Target, DNA gyrase/topoisomerase IV subunit A from Rhodococcus (possibly one domain of it): MTSDQEQRLAILEAVQWAVDHPLDLVRIATDSDTESDAVSAIMRQSGLTEWQSEFCLSMPFRRLMRKNREQLAAELREVRKSMGQD

Starting nanobody binder, numbered sequentially along the chain: QVQLQESGGGTVQPGGSLKLSCSAAPELVSSIIIMGWFRQAPGQEREFVAGIFWKSGSAYYADSVKGRFTISRDNAMNAVYLQMNSVKAEDTAVYYCAAVADSEDGGLPTYFNYWGQGTQVTVSS

A model of the two together, with the target as the first chain:
């Protein structure tokens, strides 16, 4: 499915994983020789798609701060409600 | 001030090809994580078409366009392209360039937050 809301949900799911697993993300990044290896490791640990996993690596680290968790939770609730996935 | 500007829209016959371009303002480029294309036909929801990670060049596609469309980027020209091949009537839409860019306000980059004005693609026999 390719709707605007589905694409938004897919991005939010990637962000959710990164915010919930910051130590795993750092370990993967520092242990990997290439971006491809890091993406593969994230896919295995998270179940995310390849592009979602690359998004986790691409997101600025400073955005993982606690203050952003309320925004994330609110956006996830909004998107899921609009799609009937409460 | 225009941050993303599309070009290349027009009329194309079924089975034909068309290439869309999108230029990003220089001040936006350093913040871009993903550039992408969406489209919207009259009376329909806007839908994702293709995306590309600005730094790596990794691309991903909606199922409806896989194998027919290719997204690419040119870092020197601050541009992305959508090569549309084997076009079908259902590809008729306004095509929008969009970007997921890191924001100065400190929020999460959780969705496409920059959008172009749109360029019309019409597939007609």
């Amino acid at each position: 499915m390719t709707s605007d809301q589905e694409q938004r949900l897919a991005i939010l799911e990637a962000v959710q994983w990164a915010v919930d697993h910051p130590l795993d993300l750092v370990r993967i990044a520092t242990d990997s020789d290439t971006e491809s290896d890091a993406v593969s490791a994230i896919m295995r640990q998270s179940g995310l798609t390849e592009w979602q996993s690359e998004f986790c690596l691409s997101m600025p680290f400073r955005r993982l701060m606690r203050k952003n968790r309320e925004q994330l939770a609110a956006e996830l609730r909004e998107v899921r409600k609009s799609m009937g996935q409460d | 001030q225009v941050q993303l500007q599309e070009s290349g829209g027009g009329t194309v016959q079924p089975g034909g090809s068309l290439k869309l371009s999108c230029s990003a303002a220089p001040e936006l480029v350093s913040s871009i994580i993903i550039m992408g294309w969406f489209r919207q036909a009259p009376g329909q929801e806007r839908e994702f078409v293709a995306g590309i990670f600005w730094k790596s060049g990794s691309a991903y596609y909606a199922d409806s366009v896989k194998g027919r469309f290719t997204i690419s980027r040119d870092n020197a020209m601050n541009a992305v392209y959508l090569q549309m091949n084997s076009v079908k009537a259902e590809d008729t839409a306004v095509y929008y360039c969009a970007a997921v860019a890191d924001s100065e306000d400190g929020g999460l980059p959780t969705y496409f937050n920059y959008w172009g004005q749109g360029t019309q693609v019409t597939v007609s026999s």

All structures here, and every gain, loss or tie in binding, were computed rather than measured.

## Round 1: Leu108 and Tyr111

The starting design, as template, received Leu108→Arg and Tyr111→Ile in CDR3. Leu108 had rested against the target's Val15, Arg63, Asn68 and Leu72, while Tyr111 had hydrogen-bonded to Asp4 and touched Gln7 and Arg8. Predicted affinity diminished relative to the template.

The binder shifted, leaving Arg108 only grazing Gln71 and Ile111 against Phe55 and Arg63. A charge probably suited leucine's partly hydrophobic site poorly, though either substitution could have been responsible.

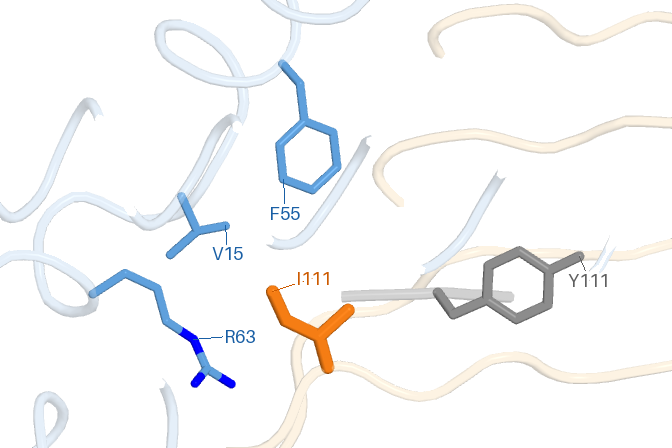
Tyr111→Ile near the target's Val15, Phe55 and Arg63, with the old binder laid onto the new pose (old side chain gray, new orange, target residues blue). These views use one predicted model apiece and draw its polar contacts as dashes; the text goes by what most predictions agree on, which may be fewer bonds.

## Round 2: Ile33, Phe53 and Asp102

This round combined Ile33→Leu (CDR1), Phe53→Tyr (CDR2) and Asp102→Val (CDR3). Ile33 had touched the target's Phe55, Phe53 had nestled among Trp51, Glu54, Phe55 and Ser58, and Asp102 had formed a salt bridge with Arg63. The substitutions severely compromised predicted affinity.

No reliable pose emerged, so the contacts offered no explanation and no single change could be blamed.

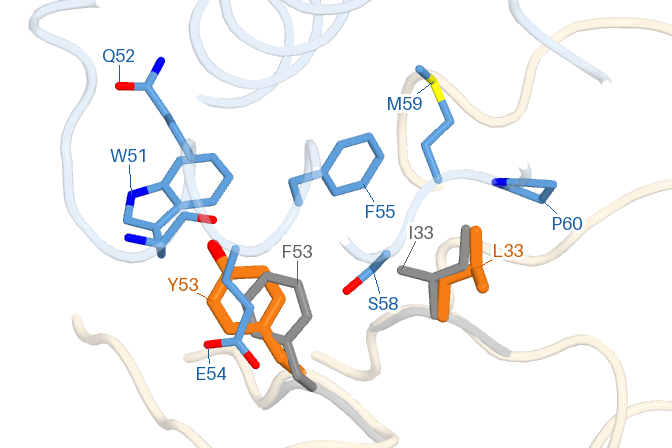
Phe53→Tyr and Ile33→Leu, laid onto the earlier pose, near the target's Trp51, Glu54, Phe55 and Ser58.

## Round 3: Thr110

Thr110→Ser removed a methyl group from a CDR3 residue that had touched the target's Leu12 and Val15 and hydrogen-bonded to Glu75. Predicted binding was about level with the template, which was kept.

Ser110 only brushed Ile11, Leu12 and Glu75. Apparently another small residue could serve here, even with looser contacts.

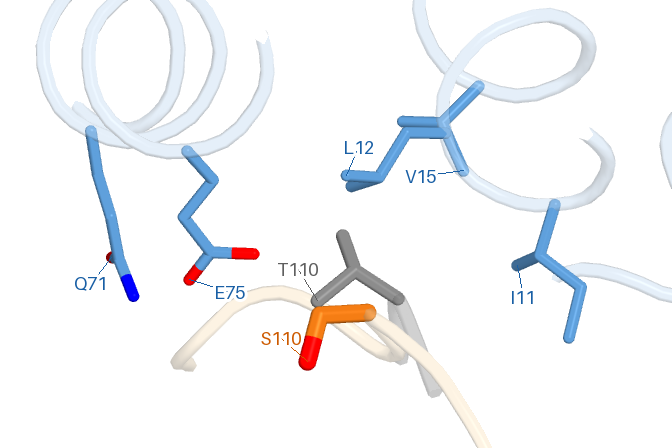
Thr110→Ser beside the target's Ile11, Leu12, Val15 and Glu75.

## Round 4: Tyr60 and Thr110

Tyr60→Phe in CDR2 accompanied Thr110→Arg. Tyr60 had hydrogen-bonded to the target's Gln7 and leaned on Trp51; Thr110 had sat by Leu12, Val15 and Glu75. For this variant, predicted affinity declined.

Phe60 kept Trp51 but lacked the hydroxyl for Gln7. Arg110 made no lasting contact, despite the opposite charge on Glu75. It may have been too long for threonine's site, although its effect was not isolated.

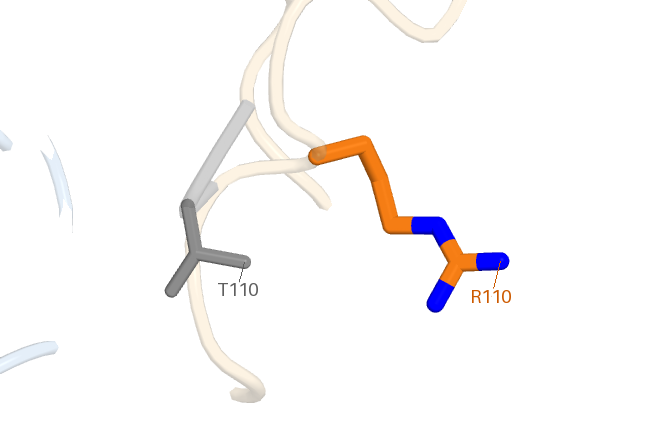
Thr110→Arg, with the old binder laid onto the new pose and no target residue close enough to draw.

## Round 5: Ser56, Tyr60 and Thr110

Ser56→Gly, Tyr60→Leu and Thr110→Ser altered three hydrogen-bonding residues, whose target partners had been Glu54, Gln7 and Glu75, respectively. Modelled affinity fell far below the template's.

Ser110 kept its bond and Leu60 still touched Trp51, but the bonds to Glu54 and Gln7 disappeared, as did backbone bonds elsewhere to Asp4 and Arg63. Since Ser110 alone had been tolerated, the CDR2 changes were the likelier cause.

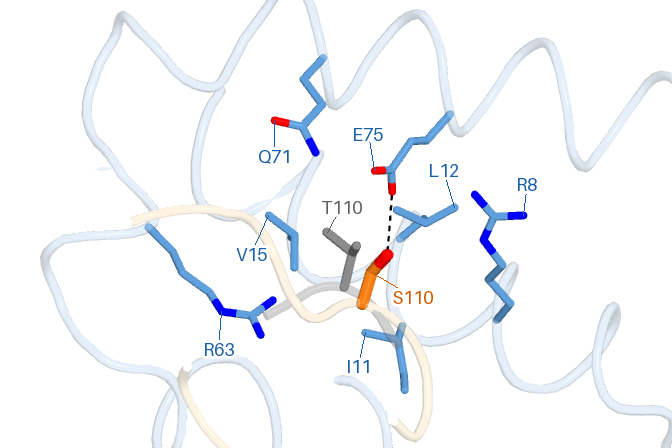
Thr110→Ser amid the target's Arg8, Ile11, Leu12, Val15 and Glu75.

## Round 6: Ser56

Ser56→Gly was tested alone, removing the CDR2 hydroxyl that had bonded to the target's Glu54. The substitution weakened predicted affinity.

Gly56 had no stable contact with the target. The lost bond to the carboxylate was a plausible cause, perhaps along with added loop flexibility. The drop was smaller than in round 5, suggesting that the other changes there had also contributed.

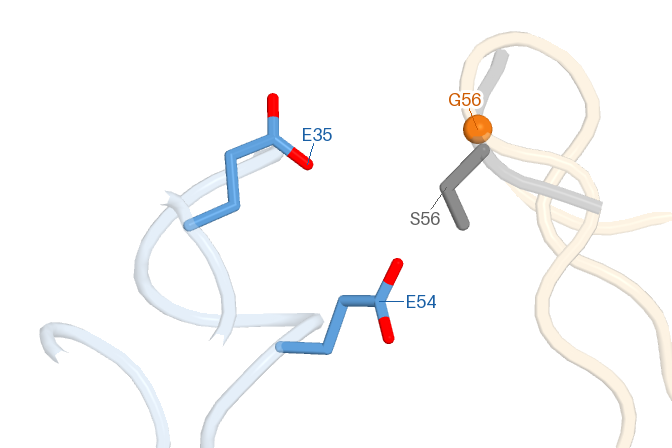
Ser56→Gly near the target's Glu35 and Glu54.

## Round 7: Tyr60 and Phe112

Tyr60→His was paired with Phe112→Tyr in CDR3. Tyr60 had engaged the target's Gln7 and Trp51, and Phe112 had lain against Ile11. Predicted binding went up, and this variant became the template.

His60 still met Trp51 and Tyr112 still met Ile11, so both rings kept their hydrophobic partners. The Gln7 hydrogen bond was absent and evidently dispensable in this pairing. The contacts did not explain the gain or show which substitution supplied it.

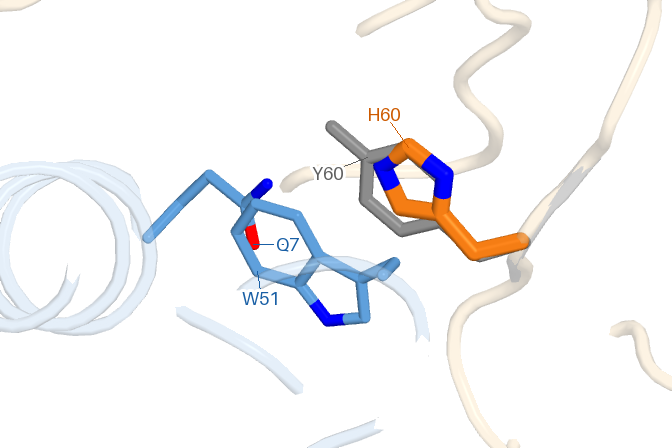
Tyr60→His beside the target's Gln7 and Trp51.

## Round 8: Ser56 and Gly107

The next substitutions were Ser56→Tyr and Gly107→Asp. Ser56 had bonded to the target's Glu54, and Gly107 in CDR3 had bonded through its backbone to Arg63. For this variant, computed affinity decreased.

Tyr56 lay against Glu35 instead, while Asp107 found no steady partner, and the binder's Ser103 also lost its bond to Arg63. Glycine permits backbone shapes that other residues resist, so the loop may have been distorted, though losing the Glu54 bond could also account for the result.

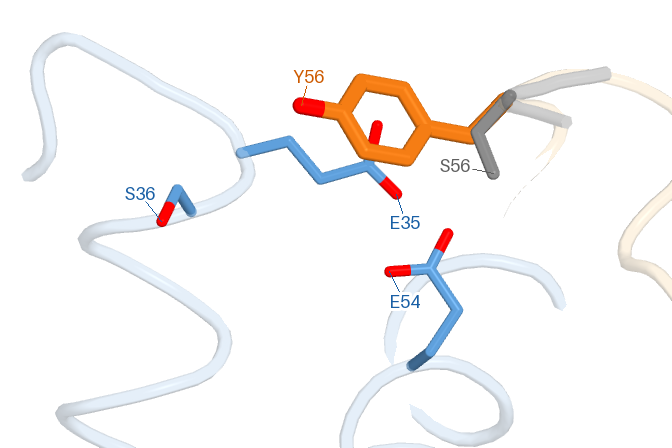
Ser56→Tyr near the target's Glu35, Ser36 and Glu54.

## Round 9: Phe53

Phe53→Arg replaced the CDR2 ring that had sat against the target helix bearing Trp51, Glu54 and Phe55. Predicted affinity dropped sharply from the template's.

The complex could not be modelled with confidence. A flexible, charged chain was presumably a poor replacement for a nonpolar ring beside two aromatic residues, even with Glu54 nearby.

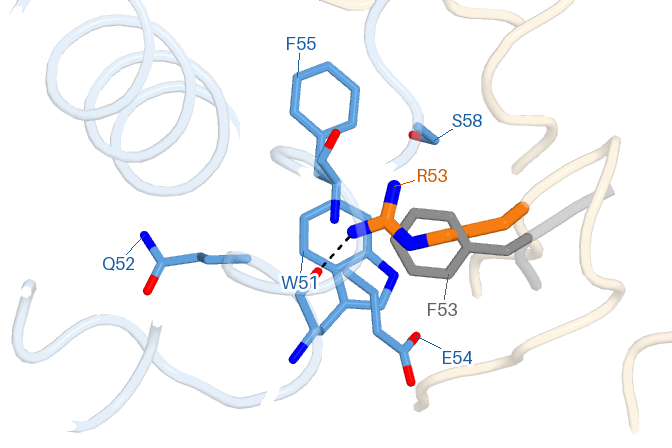
Phe53→Arg with the target's Trp51, Glu54, Phe55 and Ser58.

## Round 10: Ser103

Ser103→Ile changed a CDR3 residue whose backbone had hydrogen-bonded to the target's Arg63. The substitution spared predicted affinity, and the template stayed as it was.

Ile103 made the same bond. Because that contact used the main chain, the side chain probably mattered little.

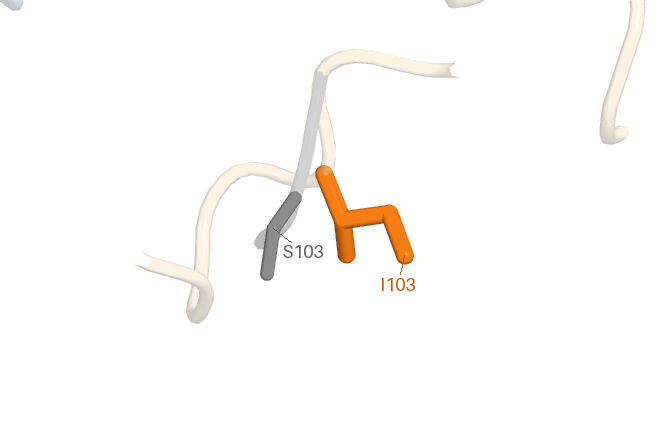
Ser103→Ile, with no target residue close enough to draw.

## Round 11: Asp102

Asp102→Val was tried alone. The aspartate had touched the target's Pro60 and formed a salt bridge with Arg63. Predicted binding rose, and Val102 was carried forward.

Valine kept the Pro60 contact without the salt bridge, and the binder's Gly106 gained a backbone bond to Asn68. A nonpolar group may have suited proline better, since a salt bridge often barely repays the cost of stripping water from its charges. This shifted suspicion for round 2 toward Ile33→Leu or Phe53→Tyr.

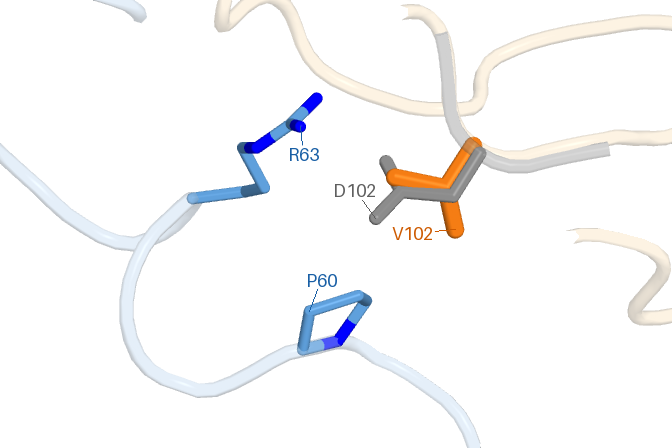
Asp102→Val beside the target's Pro60 and Arg63.

## Round 12: Ile34 and Gly107

Ile34→Tyr in CDR1 came with Gly107→Leu. Ile34 had touched the target's Phe55, and the Gly107 backbone had bonded to Arg63. For this variant, predicted affinity declined steeply.

Tyr34 reached Trp51 as well as Phe55, and Leu107 touched Asn68, but the backbone bonds from binder positions 103, 106 and 107 vanished. As in round 8, a side chain at 107 may have disturbed the loop, although the bulkier Tyr34 could have shared the blame.

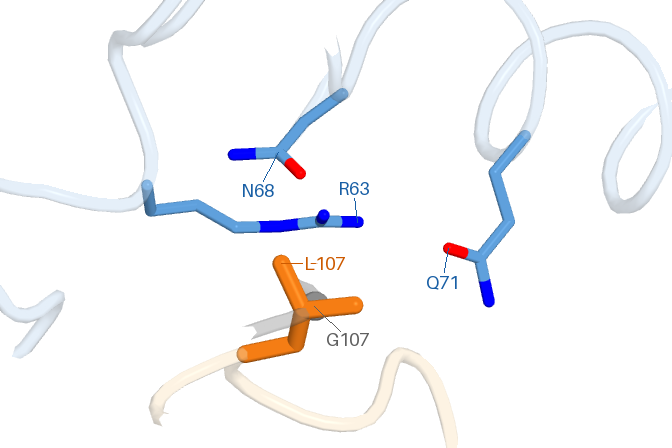
Gly107→Leu near the target's Arg63, Asn68 and Gln71.

## Round 13: Tyr112

Tyr112→Pro replaced the CDR3 aromatic ring that had rested on the target's Ile11. Computed affinity ended up far below the template's.

Pro112 made no lasting contact, and other CDR3 residues lost hold of Val19, Met59 and Asn68. Proline probably both uncovered Ile11 and bent the loop, whereas phenylalanine and tyrosine had each reached that residue.

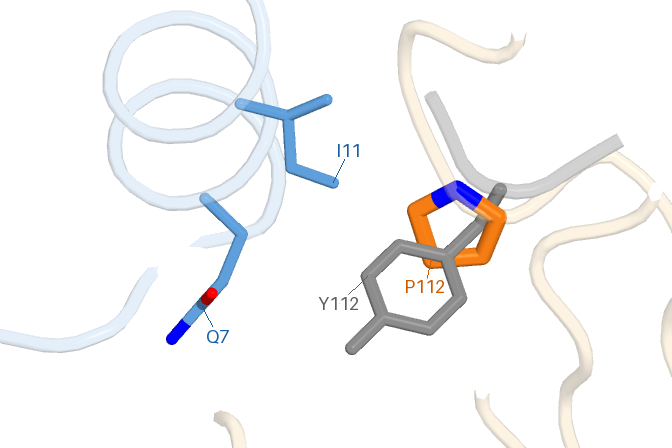
Tyr112→Pro near the target's Gln7 and Ile11.

## Round 14: Val100, Ser103 and Tyr111

Val100→Leu, Ser103→Val and Tyr111→Lys were all made in CDR3. Val100 had touched the target's Phe55, Ser103 had bonded to Arg63, and Tyr111 had bonded to Asp4 while touching Arg8 and Ile11. The substitutions boosted predicted affinity, and all three entered the template.

Leu100 spanned Ile11 and Phe55, and Val103 preserved the backbone bond. Lys111 touched only Arg8, to which the binder's Thr110 gained a backbone bond. Leucine's longer hydrophobic reach was a plausible benefit, but no variant isolated it.

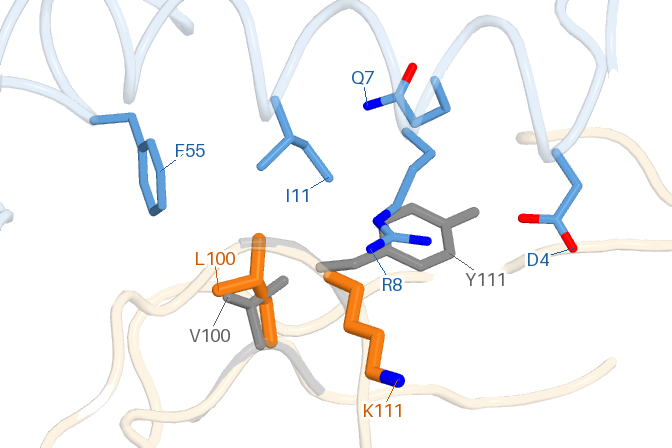
Tyr111→Lys and Val100→Leu with the target's Asp4, Arg8, Ile11 and Phe55.

## Round 15: Phe53, Thr110 and Lys111

Phe53→Arg and Thr110→Ser were combined with the reversion Lys111→Tyr. Phe53 had contacted the target's Trp51, Glu54 and Phe55; Thr110, Arg8, Leu12, Val15 and Glu75; and Lys111, Arg8. Predicted binding was far down against the template.

No trustworthy pose was found. Arg53 alone had done the same in round 9, making it the likeliest cause.

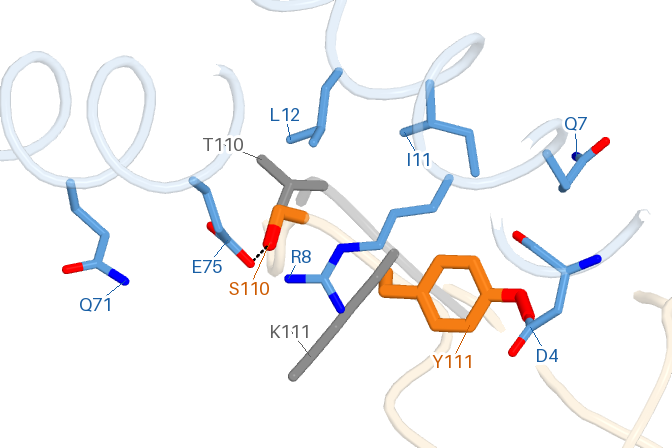
Thr110→Ser and Lys111→Tyr with the target's Asp4, Arg8, Leu12 and Glu75.

## Round 16: Phe53, Ser56 and Pro109

This round introduced Phe53→Gln, Ser56→Thr and Pro109→Leu. Phe53 had lain against the target's Trp51, Glu54 and Phe55, Ser56 had bonded to Glu54, and Pro109 in CDR3 had touched Phe55 and Met59. For this variant, modelled affinity fell substantially.

Gln53 added hydrogen bonds to Ser58 and the backbone of Trp51 and Phe55. However, Thr56 barely reached Glu54, and Leu109 moved toward Pro60 and Arg63. The new bonds apparently could not offset the combined loss of an aromatic ring, the serine's bond and proline's rigidity.

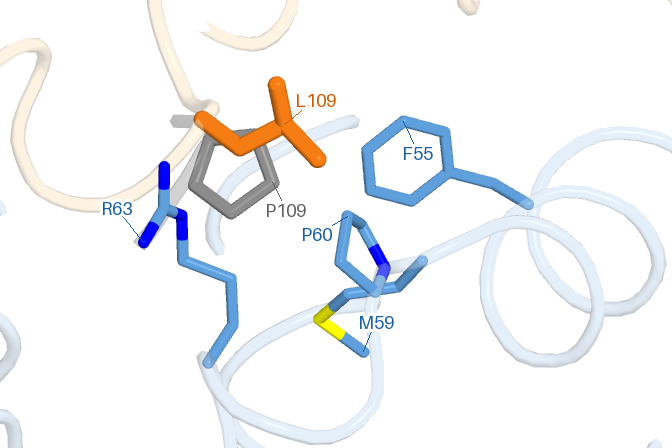
Pro109→Leu near the target's Phe55, Met59, Pro60 and Arg63.

## Round 17: Ser56 and Thr110

Ser56→Lys was paired with Thr110→Pro. Ser56 had bonded to the target's Glu54, and Thr110 to Arg8 and Glu75. Predicted affinity diminished versus the template.

Lys56 formed a salt bridge with Glu35 but abandoned Glu54. Pro110 touched Leu12 and Glu75 without hydrogen bonding, and three CDR3 backbone bonds to Arg63 and Asn68 disappeared. Proline may have reshaped the loop, though the two effects could not be separated.

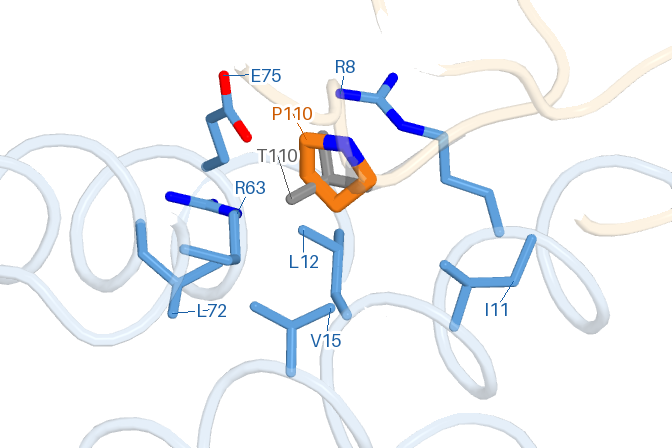
Thr110→Pro amid the target's Arg8, Leu12, Val15 and Glu75.

## The best design and what the predictions favored

The round 14 template finished best, with a confidently modelled interface and predicted binding far better than at the start. It carried Tyr60→His, Val100→Leu, Asp102→Val, Ser103→Val, Tyr111→Lys and Phe112→Tyr.

Final sequence: QVQLQESGGGTVQPGGSLKLSCSAAPELVSSIIIMGWFRQAPGQEREFVAGIFWKSGSAHYADSVKGRFTISRDNAMNAVYLQMNSVKAEDTAVYYCAALAVVEDGGLPTKYNYWGQGTQVTVSS

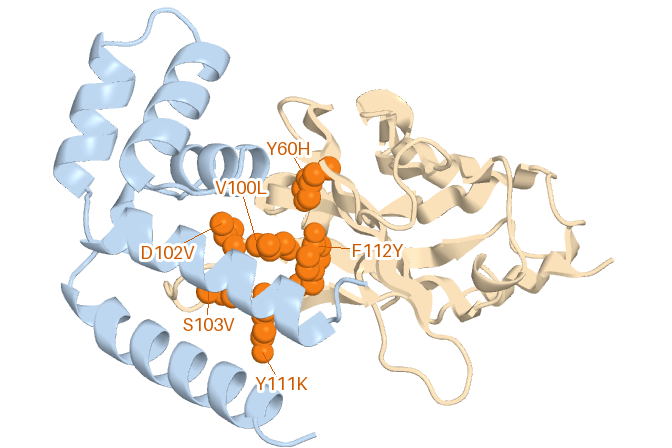
The whole final complex, with the target pale blue, the binder pale orange and side chains that differ from the start as orange spheres.

The predictions favored hydrophobic cover on the target's helices: binder Phe53 against Trp51 and Phe55, Ile33 and Ile34 on Phe55, Leu100 between Ile11 and Phe55, Leu108 by Val15 and Val19, and an aromatic residue at 112 on Ile11. Beside the target's Pro60, valine at 102 was preferred to aspartate.

They also favored small polar residues at binder positions 56 and 110, with serine facing Glu54 and threonine or serine facing Glu75. Gly107 and Pro109 seemed worth keeping to shape the loop whose backbone bonded to Arg63 and Asn68. The unchanged framework residues Arg46 and Phe48 held the target's Asp4 and Thr2. Position 103 accepted varied side chains, and the tyrosines at 60 and 111 were replaceable in some combinations.

The clearest changes to avoid were arginine at 53, glycine at 56 and proline at 112, each of which lowered predicted affinity on its own. Every variant that replaced Phe53, Ser56 or Gly107 fared worse in the predictions, even when it gained new contacts.